# Side-chain changes in a nanobody against an Impact N-terminal domain-containing protein

Target, an Impact N-terminal domain-containing protein from the FCB group of bacteria, possibly a single domain of it: MKETVSGTPVLEKQSRFLACGTPFSSGDDPKELTGLLSKQYRLKKASHLSWAVRLSNGTEVKNDGGESGSGRCILDVMREMDVENCLVLVARWYGGKHLGGLRFRIYRRTTAELISSFSSPL

Starting nanobody: QVQLVETGGGLVQPGGSLKLSCAASGSISSFAYMGWYRQAPGKQRELVATMFSDGDTYSEDSVKGRFTISRDNAKNTVYLQMNSLKPEDTAVYYCNALGRGITGEDYWGQGTQVTVSS

Backbone model:
Amino acid sequence: MKETVSGTPVLEKQSRFLACGTPFSSGDDPKELTGLLSKQYRLKKASHLSWAVRLSNGTEVKNDGGESGSGRCILDVMREMDVENCLVLVARWYGGKHLGGLRFRIYRRTTAELISSFSSPL
Amino acid sequence: QVQLVETGGGLVQPGGSLKLSCAASGSISSFAYMGWYRQAPGKQRELVATMFSDGDTYSEDSVKGRFTISRDNAKNTVYLQMNSLKPEDTAVYYCNALGRGITGEDYWGQGTQVTVSS
Repeated sequence: MKETVSGTPVLEKQSRFLACGTPFSSGDDPKELTGLLSKQYRLKKASHLSWAVRLSNGTEVKNDGGESGSGRCILDVMREMDVENCLVLVARWYGGKHLGGLRFRIYRRTTAELISSFSSPL
Repeated sequence: QVQLVETGGGLVQPGGSLKLSCAASGSISSFAYMGWYRQAPGKQRELVATMFSDGDTYSEDSVKGRFTISRDNAKNTVYLQMNSLKPEDTAVYYCNALGRGITGEDYWGQGTQVTVSS
């Protein structure tokens, strides 16, 4: 059983964003874990499901989910905050307004807020 | 604070080429990404192309295959090679950079005019 977490929804120019994550180990299948998160957090109708994985062995994988640059933004924040052995997924529900380059900031912000919420006592 | 200075704009005929340069006053490795935006008269500023810190790039569909973003880390400079220019590409082109971290700020250049006209 994999633990999952989600952040607080972000609303920007009528689009909604939700970051969520789950532990990810070498040998795990991104398709299975993104499916788990999609089911857990009811992401079926999201316009885009963007995600990234960062492992301590140096493996990095990203997927834009049809929104160019989004997976890179997630991965970059994971690098900057030194988060490993995790899959982070950001769902977007399109609200009818074009975001253009603003989307990079939103993907970074929503990822950073999720990761900041990871603080748990060891 | 970081300053971004664009050069290379000008007047060019349709089908022509221009190369824009954006020189940063500090190391470009300190940014999460750098890129180019453009703003035509009466329009919203729109993204054109982005260079992420690891060299990964993105271009908007309207310029894909015609515009190429590149960089020279030693000169702290990002470039936009613009080929097969069309009148629709007429705009002020702005260099942009985003600082790293959750508190990173946007930096903007003053812009350089590109005019594509016969």

The site was largely helical and rich in arginine. In the starting model, the target's Phe104 was surrounded by the binder's Tyr33, Leu47, Thr50, Phe52 and Tyr58. Acidic binder residues paired with the target's Lys62, Arg72, Arg79, Arg103 and Arg105, while CDR3 also reached its Glu80 and Ala112. Residues are numbered sequentially along each chain, without an antibody numbering scheme, and every change was made in the binder.

All structures and binding effects described here, however plausible, were computed and not measured.

1. Predicted affinity following Ala32Ile/Thr50Leu turned out far lower than that of the starting design, the initial running best. Ala32 in CDR1 had only grazed the target's Asp76, Glu80 and Arg108, while Thr50 in CDR2 had rested against its Phe104. The variant could not be placed reliably on the target. Both replacements were bulkier, so crowding was a possible cause at either position.

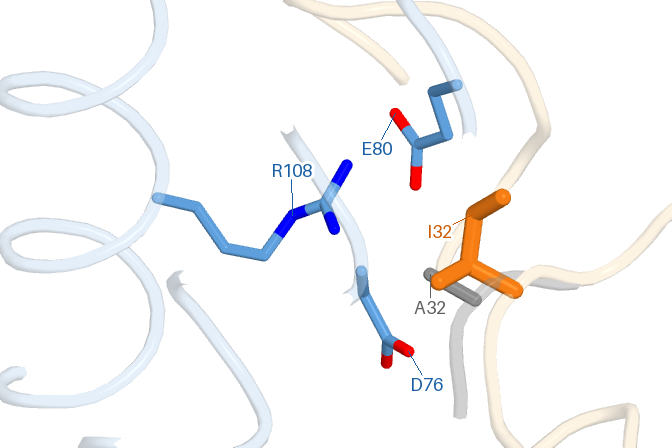
Ala32Ile beside the target's Asp76, Glu80 and Arg108, with the old side chain gray, the new one orange and target residues blue. In every panel, a dashed line is a polar contact in that particular model; some don't hold up in repeat predictions, and the text doesn't count them.

2. Applied to this binder, Tyr33His/Leu98Lys was predicted to be highly detrimental to binding. Tyr33 in CDR1 had touched the target's Phe104, and Leu98 in CDR3 had lain against its Arg105. No dependable binding geometry emerged. A lysine so near an arginine might have been repelled, although the more polar histidine could also have contributed.

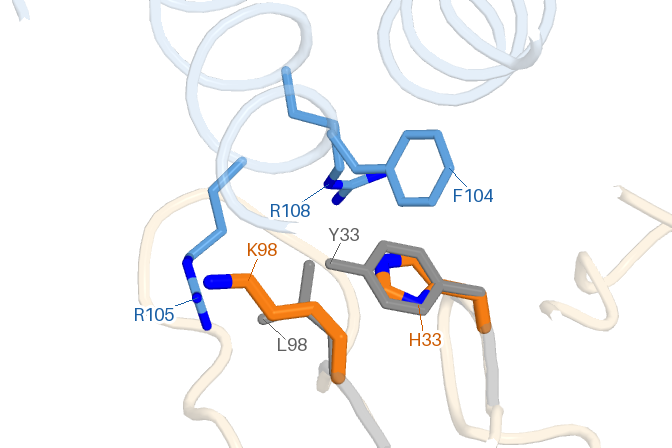
Tyr33His/Leu98Lys, laid onto the earlier design's pose, with the target's Phe104, Arg105 and Arg108.

3. Once Ala32Leu was introduced, the nanobody was modelled as a much weaker binder, and its position on the target became uncertain. This time the change at position 32 stood alone. Alanine's faint contact with the target's Asp76, Glu80 and Arg108 evidently did not signal room to fill: a large hydrophobic group probably fitted poorly among these charged side chains.

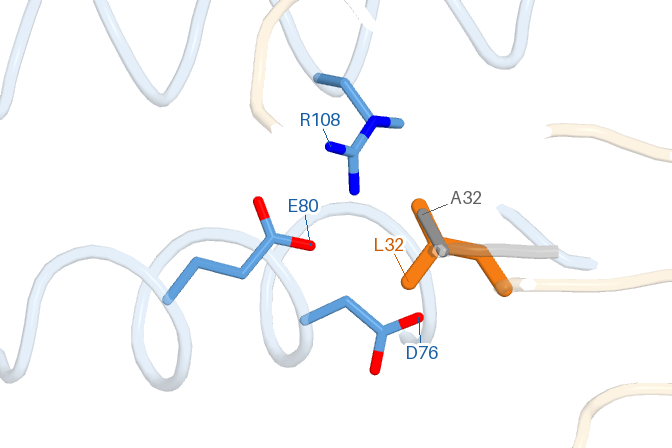
Ala32Leu near the target's Asp76, Glu80 and Arg108.

4. Versus the running best, the Ile102Leu/Thr103Gly variant was predicted to be about as good a binder. In CDR3, leucine leaned on the target's Ala112 just as isoleucine had, and neither residue at binder position 103 made lasting contact. Exchanging similar hydrocarbons and trimming an unengaged side chain seemed to matter little, and the pair was not kept.

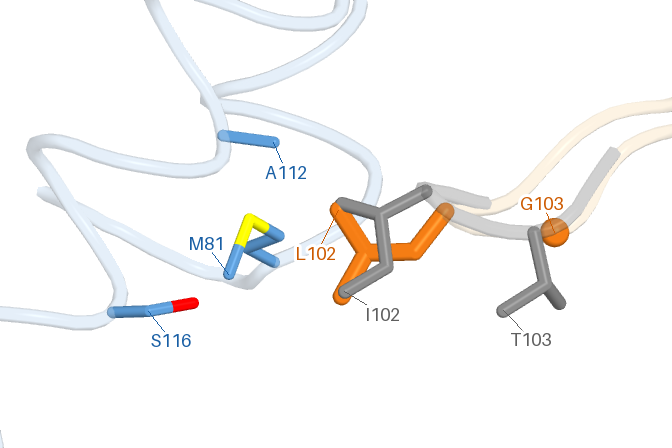
Ile102Leu/Thr103Gly with the target's Met81, Ala112 and Ser116.

5. Computed affinity following Phe52Met/Asp54Pro came out far lower. In CDR2, Phe52 had nestled against the target's Arg72, Cys73 and Phe104, and Asp54 had formed salt bridges with its Arg72 and Arg79. The variant yielded no trustworthy complex. Proline removes the charge and constrains the backbone, while methionine replaces a rigid ring with a flexible chain, so either could have been responsible.

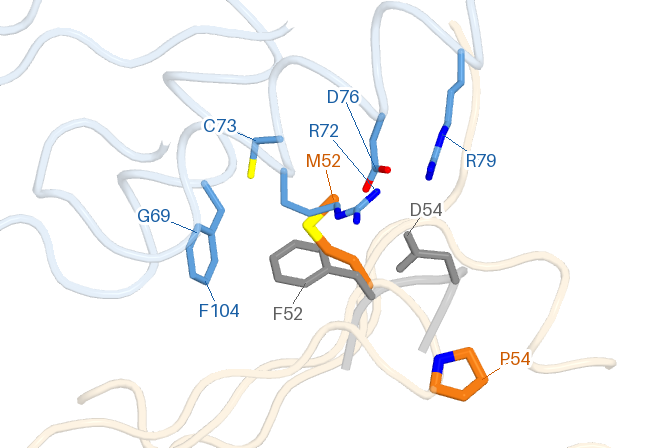
Phe52Met/Asp54Pro, superimposed on the earlier design's pose, with the target's Gly69, Arg72, Cys73, Asp76, Arg79 and Phe104.

6. In this binder, Asp56Glu/Ile102Trp was predicted to be detrimental to binding. Asp56 in CDR2 had paired with the target's Lys62 and Arg72, and Ile102 had met its Ala112. Glutamate kept the charge at a longer reach, whereas tryptophan added considerable bulk. With the variant's placement unresolved, neither effect could be singled out.

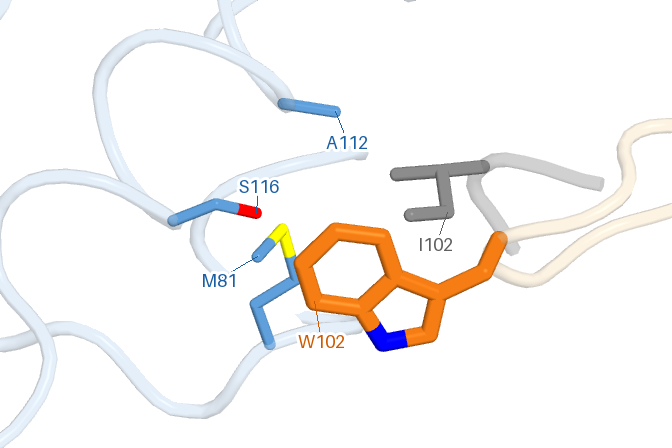
Ile102Trp beside the target's Met81, Ala112 and Ser116.

7. With Phe52Asp/Leu98Glu introduced, the nanobody became a much weaker binder in the prediction. Phe52 and Leu98 had supplied nonpolar surface to the target's Phe104 and Arg105, respectively, and the variant found no convincing orientation. Acids may look attractive on an arginine-rich site, but burying them costs hydration energy that poorly aligned salt bridges might not repay.

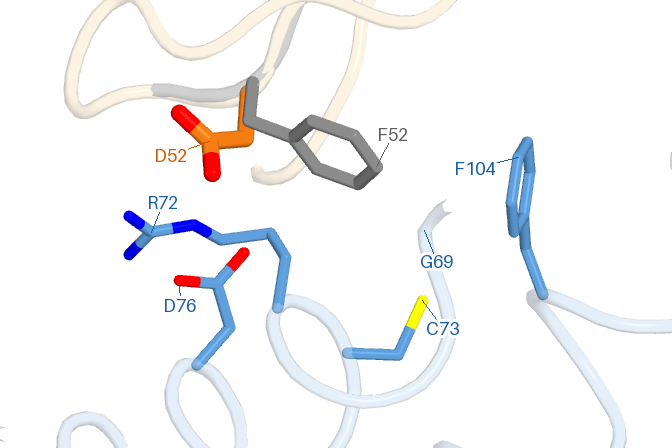
Phe52Asp, laid onto the earlier design's pose, with the target's Gly69, Arg72, Cys73, Asp76 and Phe104.

8. Against the running best, the Tyr33Phe/Arg100Phe variant was the weaker predicted binder. Its contacts could not be read with confidence. Position 33 lost only a hydroxyl near the target's Phe104, but Arg100 in CDR3 had lain along the target's Glu80 in a salt bridge, which phenylalanine cannot form. That loss was the likelier cause, though it was not isolated.

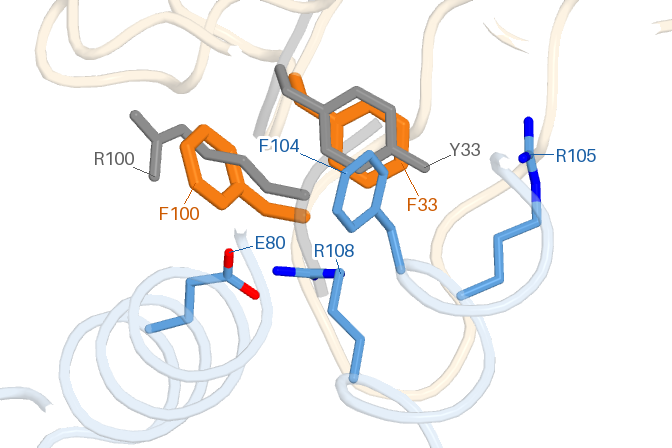
Tyr33Phe/Arg100Phe with the target's Glu80, Phe104, Arg105 and Arg108.

9. Predicted affinity following Tyr58Asn was essentially unchanged. Tyr58 in CDR2 had pressed against the target's Ser68 and Phe104 and hydrogen-bonded to its Arg103. Asparagine merely brushed Ser68 and Arg103, and the binder's Phe52 lost touch with the target's Cys73. The tyrosine's contacts apparently contributed less than their appearance suggested, but with nothing gained, it stayed.

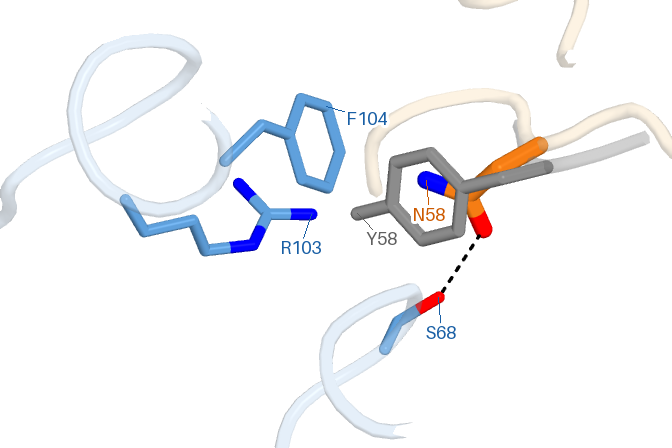
Tyr58Asn near the target's Ser68, Arg103 and Phe104.

10. Applied to this binder, Phe52Trp was predicted to be roughly neutral for binding. The larger ring still met the target's Arg72 and Phe104 and exchanged Cys73 for Gly69, while the binder's Asp56 lost its salt bridge to the target's Lys62. The position seemed to accommodate extra aromatic bulk without rewarding it, and the change was not adopted.

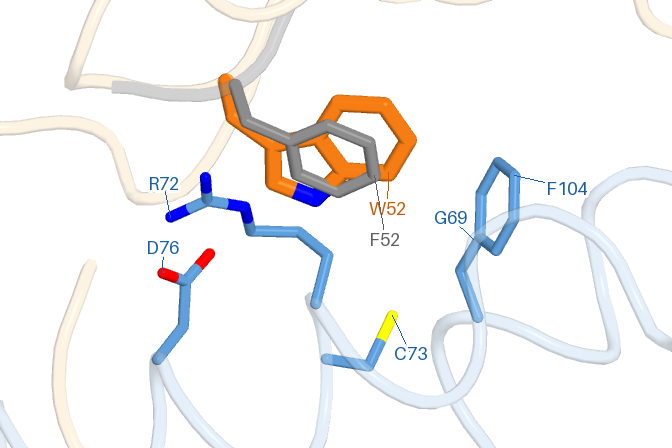
Phe52Trp among the target's Gly69, Arg72, Cys73, Asp76 and Phe104.

11. Once Tyr58Gly/Arg100Pro was introduced, the nanobody was expected to be a weaker binder, and no reliable arrangement was found. Glycine removed the ring beside the target's Ser68 and Phe104, and proline removed the charge facing its Glu80. Since asparagine had been tolerated at position 58, suspicion again fell on losing Arg100, although both changes could also have disturbed the backbone.

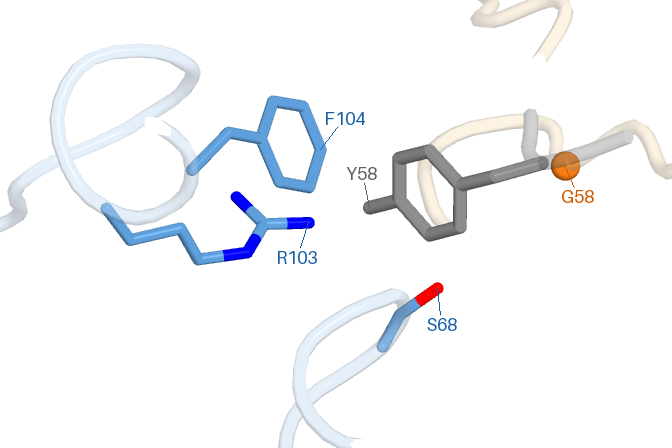
Tyr58Gly with the target's Ser68, Arg103 and Phe104.

12. Versus the running best, the Leu98Tyr variant was predicted to be by far the stronger binder. Leucine had touched the target's Arg105, whereas tyrosine lay against both Arg105 and Arg108. Elsewhere, the binder's Ile102 reached the target's Met81, and Asp54 gave up its salt bridge to Arg79. An aromatic face can engage arginine through stacking and cation–π attraction, which plausibly explained the gain. This variant became the running best.

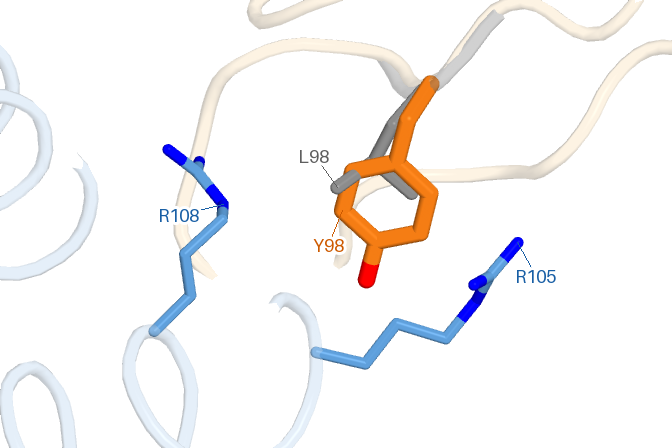
Leu98Tyr beside the target's Arg105 and Arg108.

13. Modelled affinity following Tyr98Met turned out far lower. Methionine still touched the target's Arg105 and Arg108, and the backbone of the binder's Gly99 even gained a hydrogen bond to Arg108, although Tyr58 drew away from the target's Gly69. The contacts alone did not explain so large a drop. Reaching the arginines was apparently not enough without tyrosine's flat, rigid ring, so Tyr98 remained.

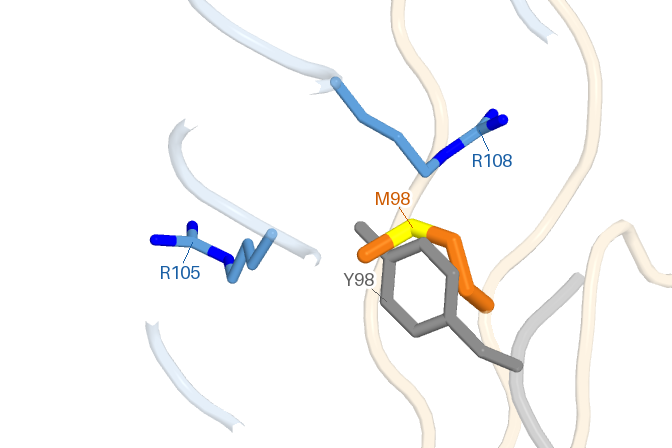
Tyr98Met with the target's Arg105 and Arg108.

14. Applied to the running best, Tyr33Leu/Asp56Ser was predicted to be beneficial for binding. Leu33 only skimmed the target's Phe104 and Arg105, and Ser56 abandoned the salt bridges to Lys62 and Arg72. The gains appeared nearby: the binder's Ala32 met the target's Arg108, Phe52 met Gly69 as Tyr58 left it, and Ser53 hydrogen-bonded to Asp76. Smaller side chains may have let CDR1 and CDR2 settle better, though neither change could be credited alone. Both were carried forward.

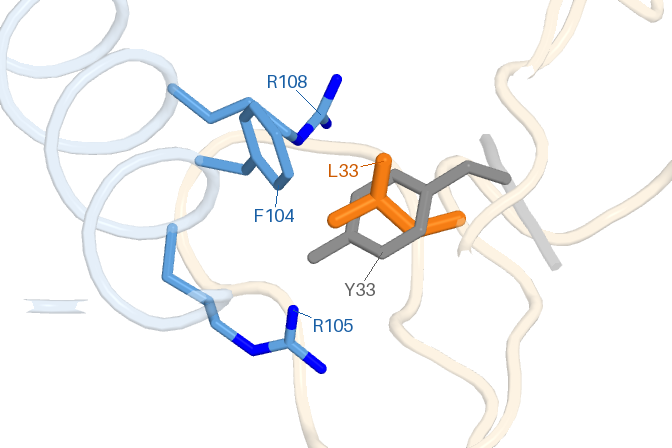
Tyr33Leu near the target's Phe104, Arg105 and Arg108.

15. Once Phe52Ile/Ser53Thr was introduced, the nanobody became a tighter binder in the model. Ile52 kept contact with the target's Arg72 and Phe104 but not Gly69 or Cys73. Thr53 preserved the hydrogen bond to Asp76 and also fitted against that residue, presumably through its added methyl. The binder's Leu33 closed onto the target's Phe104 and Arg105, and Leu47 reached Leu102, while Tyr58 released Arg103 and Ile102 released Ala112. A snugger central fit perhaps outweighed these losses, and the pair joined the running best.

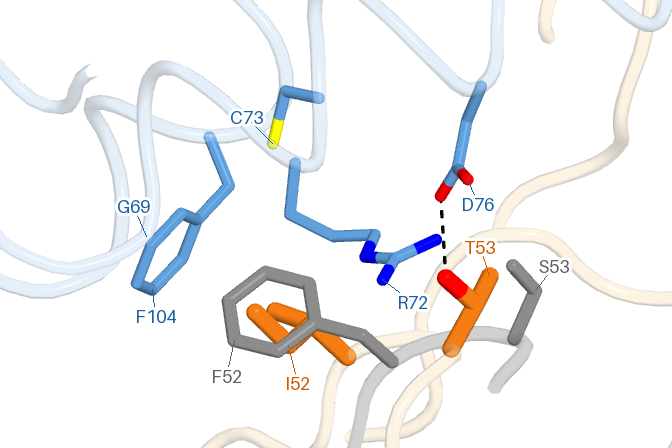
Phe52Ile/Ser53Thr with the target's Gly69, Arg72, Cys73, Asp76 and Phe104.

16. Compared with the running best, the Ala32Asn variant was predicted to be the weaker binder. Asparagine kept alanine's contact with the target's Arg108 and added hydrogen bonds to Glu80 and Arg108, and the binder's Leu33 also reached Arg108. However, the binder's Arg100 lost its salt bridge to Glu80. The new bonds may have displaced a more valuable one, consistent with position 32 having little spare room. Alanine was retained.

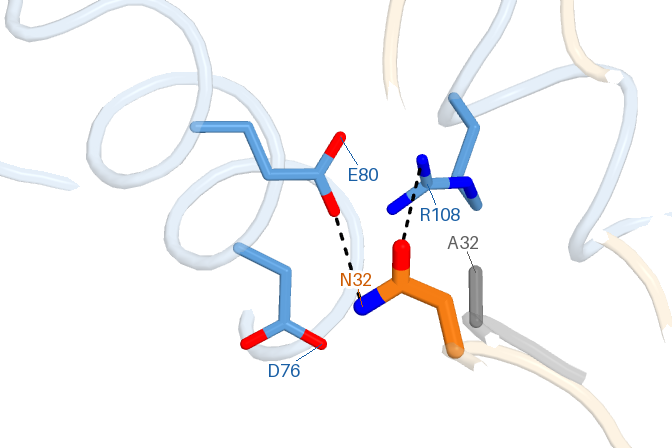
Ala32Asn among the target's Asp76, Glu80 and Arg108.

17. Predicted affinity following Thr53Tyr came out far lower. Tyrosine maintained threonine's interactions with the target's Asp76 and added a hydrogen bond to Arg72. Yet the binder's Ile52 and Asp54 no longer lay snugly against Arg72, and Tyr58 lost a hydrogen bond to the target's Ser68. The large ring probably disrupted the fit of its CDR2 neighbours, and threonine stayed.

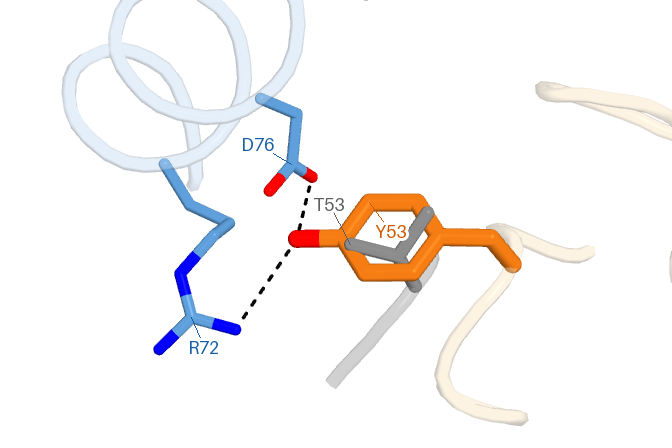
Thr53Tyr beside the target's Arg72 and Asp76.

The best design overall was variant 15, carrying Tyr33Leu/Phe52Ile/Ser53Thr/Asp56Ser/Leu98Tyr. It was predicted to bind far better than the starting nanobody, with a confidently modelled interface.

Final sequence: QVQLVETGGGLVQPGGSLKLSCAASGSISSFALMGWYRQAPGKQRELVATMITDGSTYSEDSVKGRFTISRDNAKNTVYLQMNSLKPEDTAVYYCNAYGRGITGEDYWGQGTQVTVSS

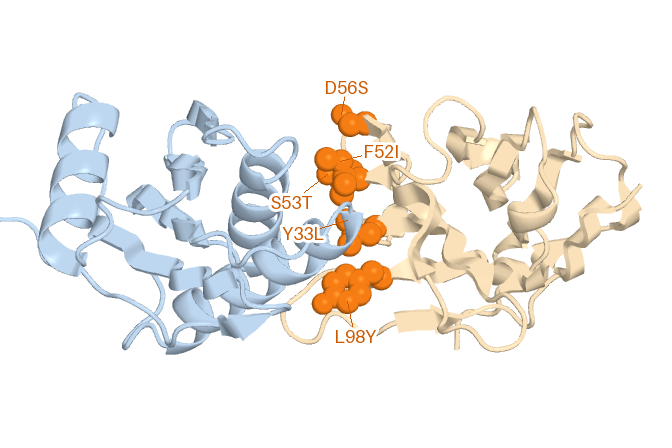
The whole final complex, with the target pale blue, the binder pale orange and side chains that differ from the start as orange spheres.

For this target, the predictions favored above all a tyrosine at binder position 98, lying against the target's Arg105, which the binder's Tyr37, Asn96 and Asp106 also engaged through polar contacts. Around the target's Phe104, they favored medium-sized hydrophobic residues, Leu33 and Ile52, each introduced with a partner change, alongside the original Thr50. Compact polar residues suited the rest of CDR2: Thr53 against the target's Asp76, Asp54 paired with its Arg72, and Ser56, which needed no salt bridge. They also supported keeping Ala32 small and Arg100 paired with the target's Glu80, whereas position 58 tolerated asparagine.

The predictions argued against enlarging position 32, placing a bulky ring at 53 or giving up the ring at 98. Less certainly, because the changes came in pairs, they disfavored charges at 52 or 98, prolines at 54 or 100 and tryptophan at 102. Extra hydrogen bonds brought no predicted benefit when they came at the expense of neighbouring contacts.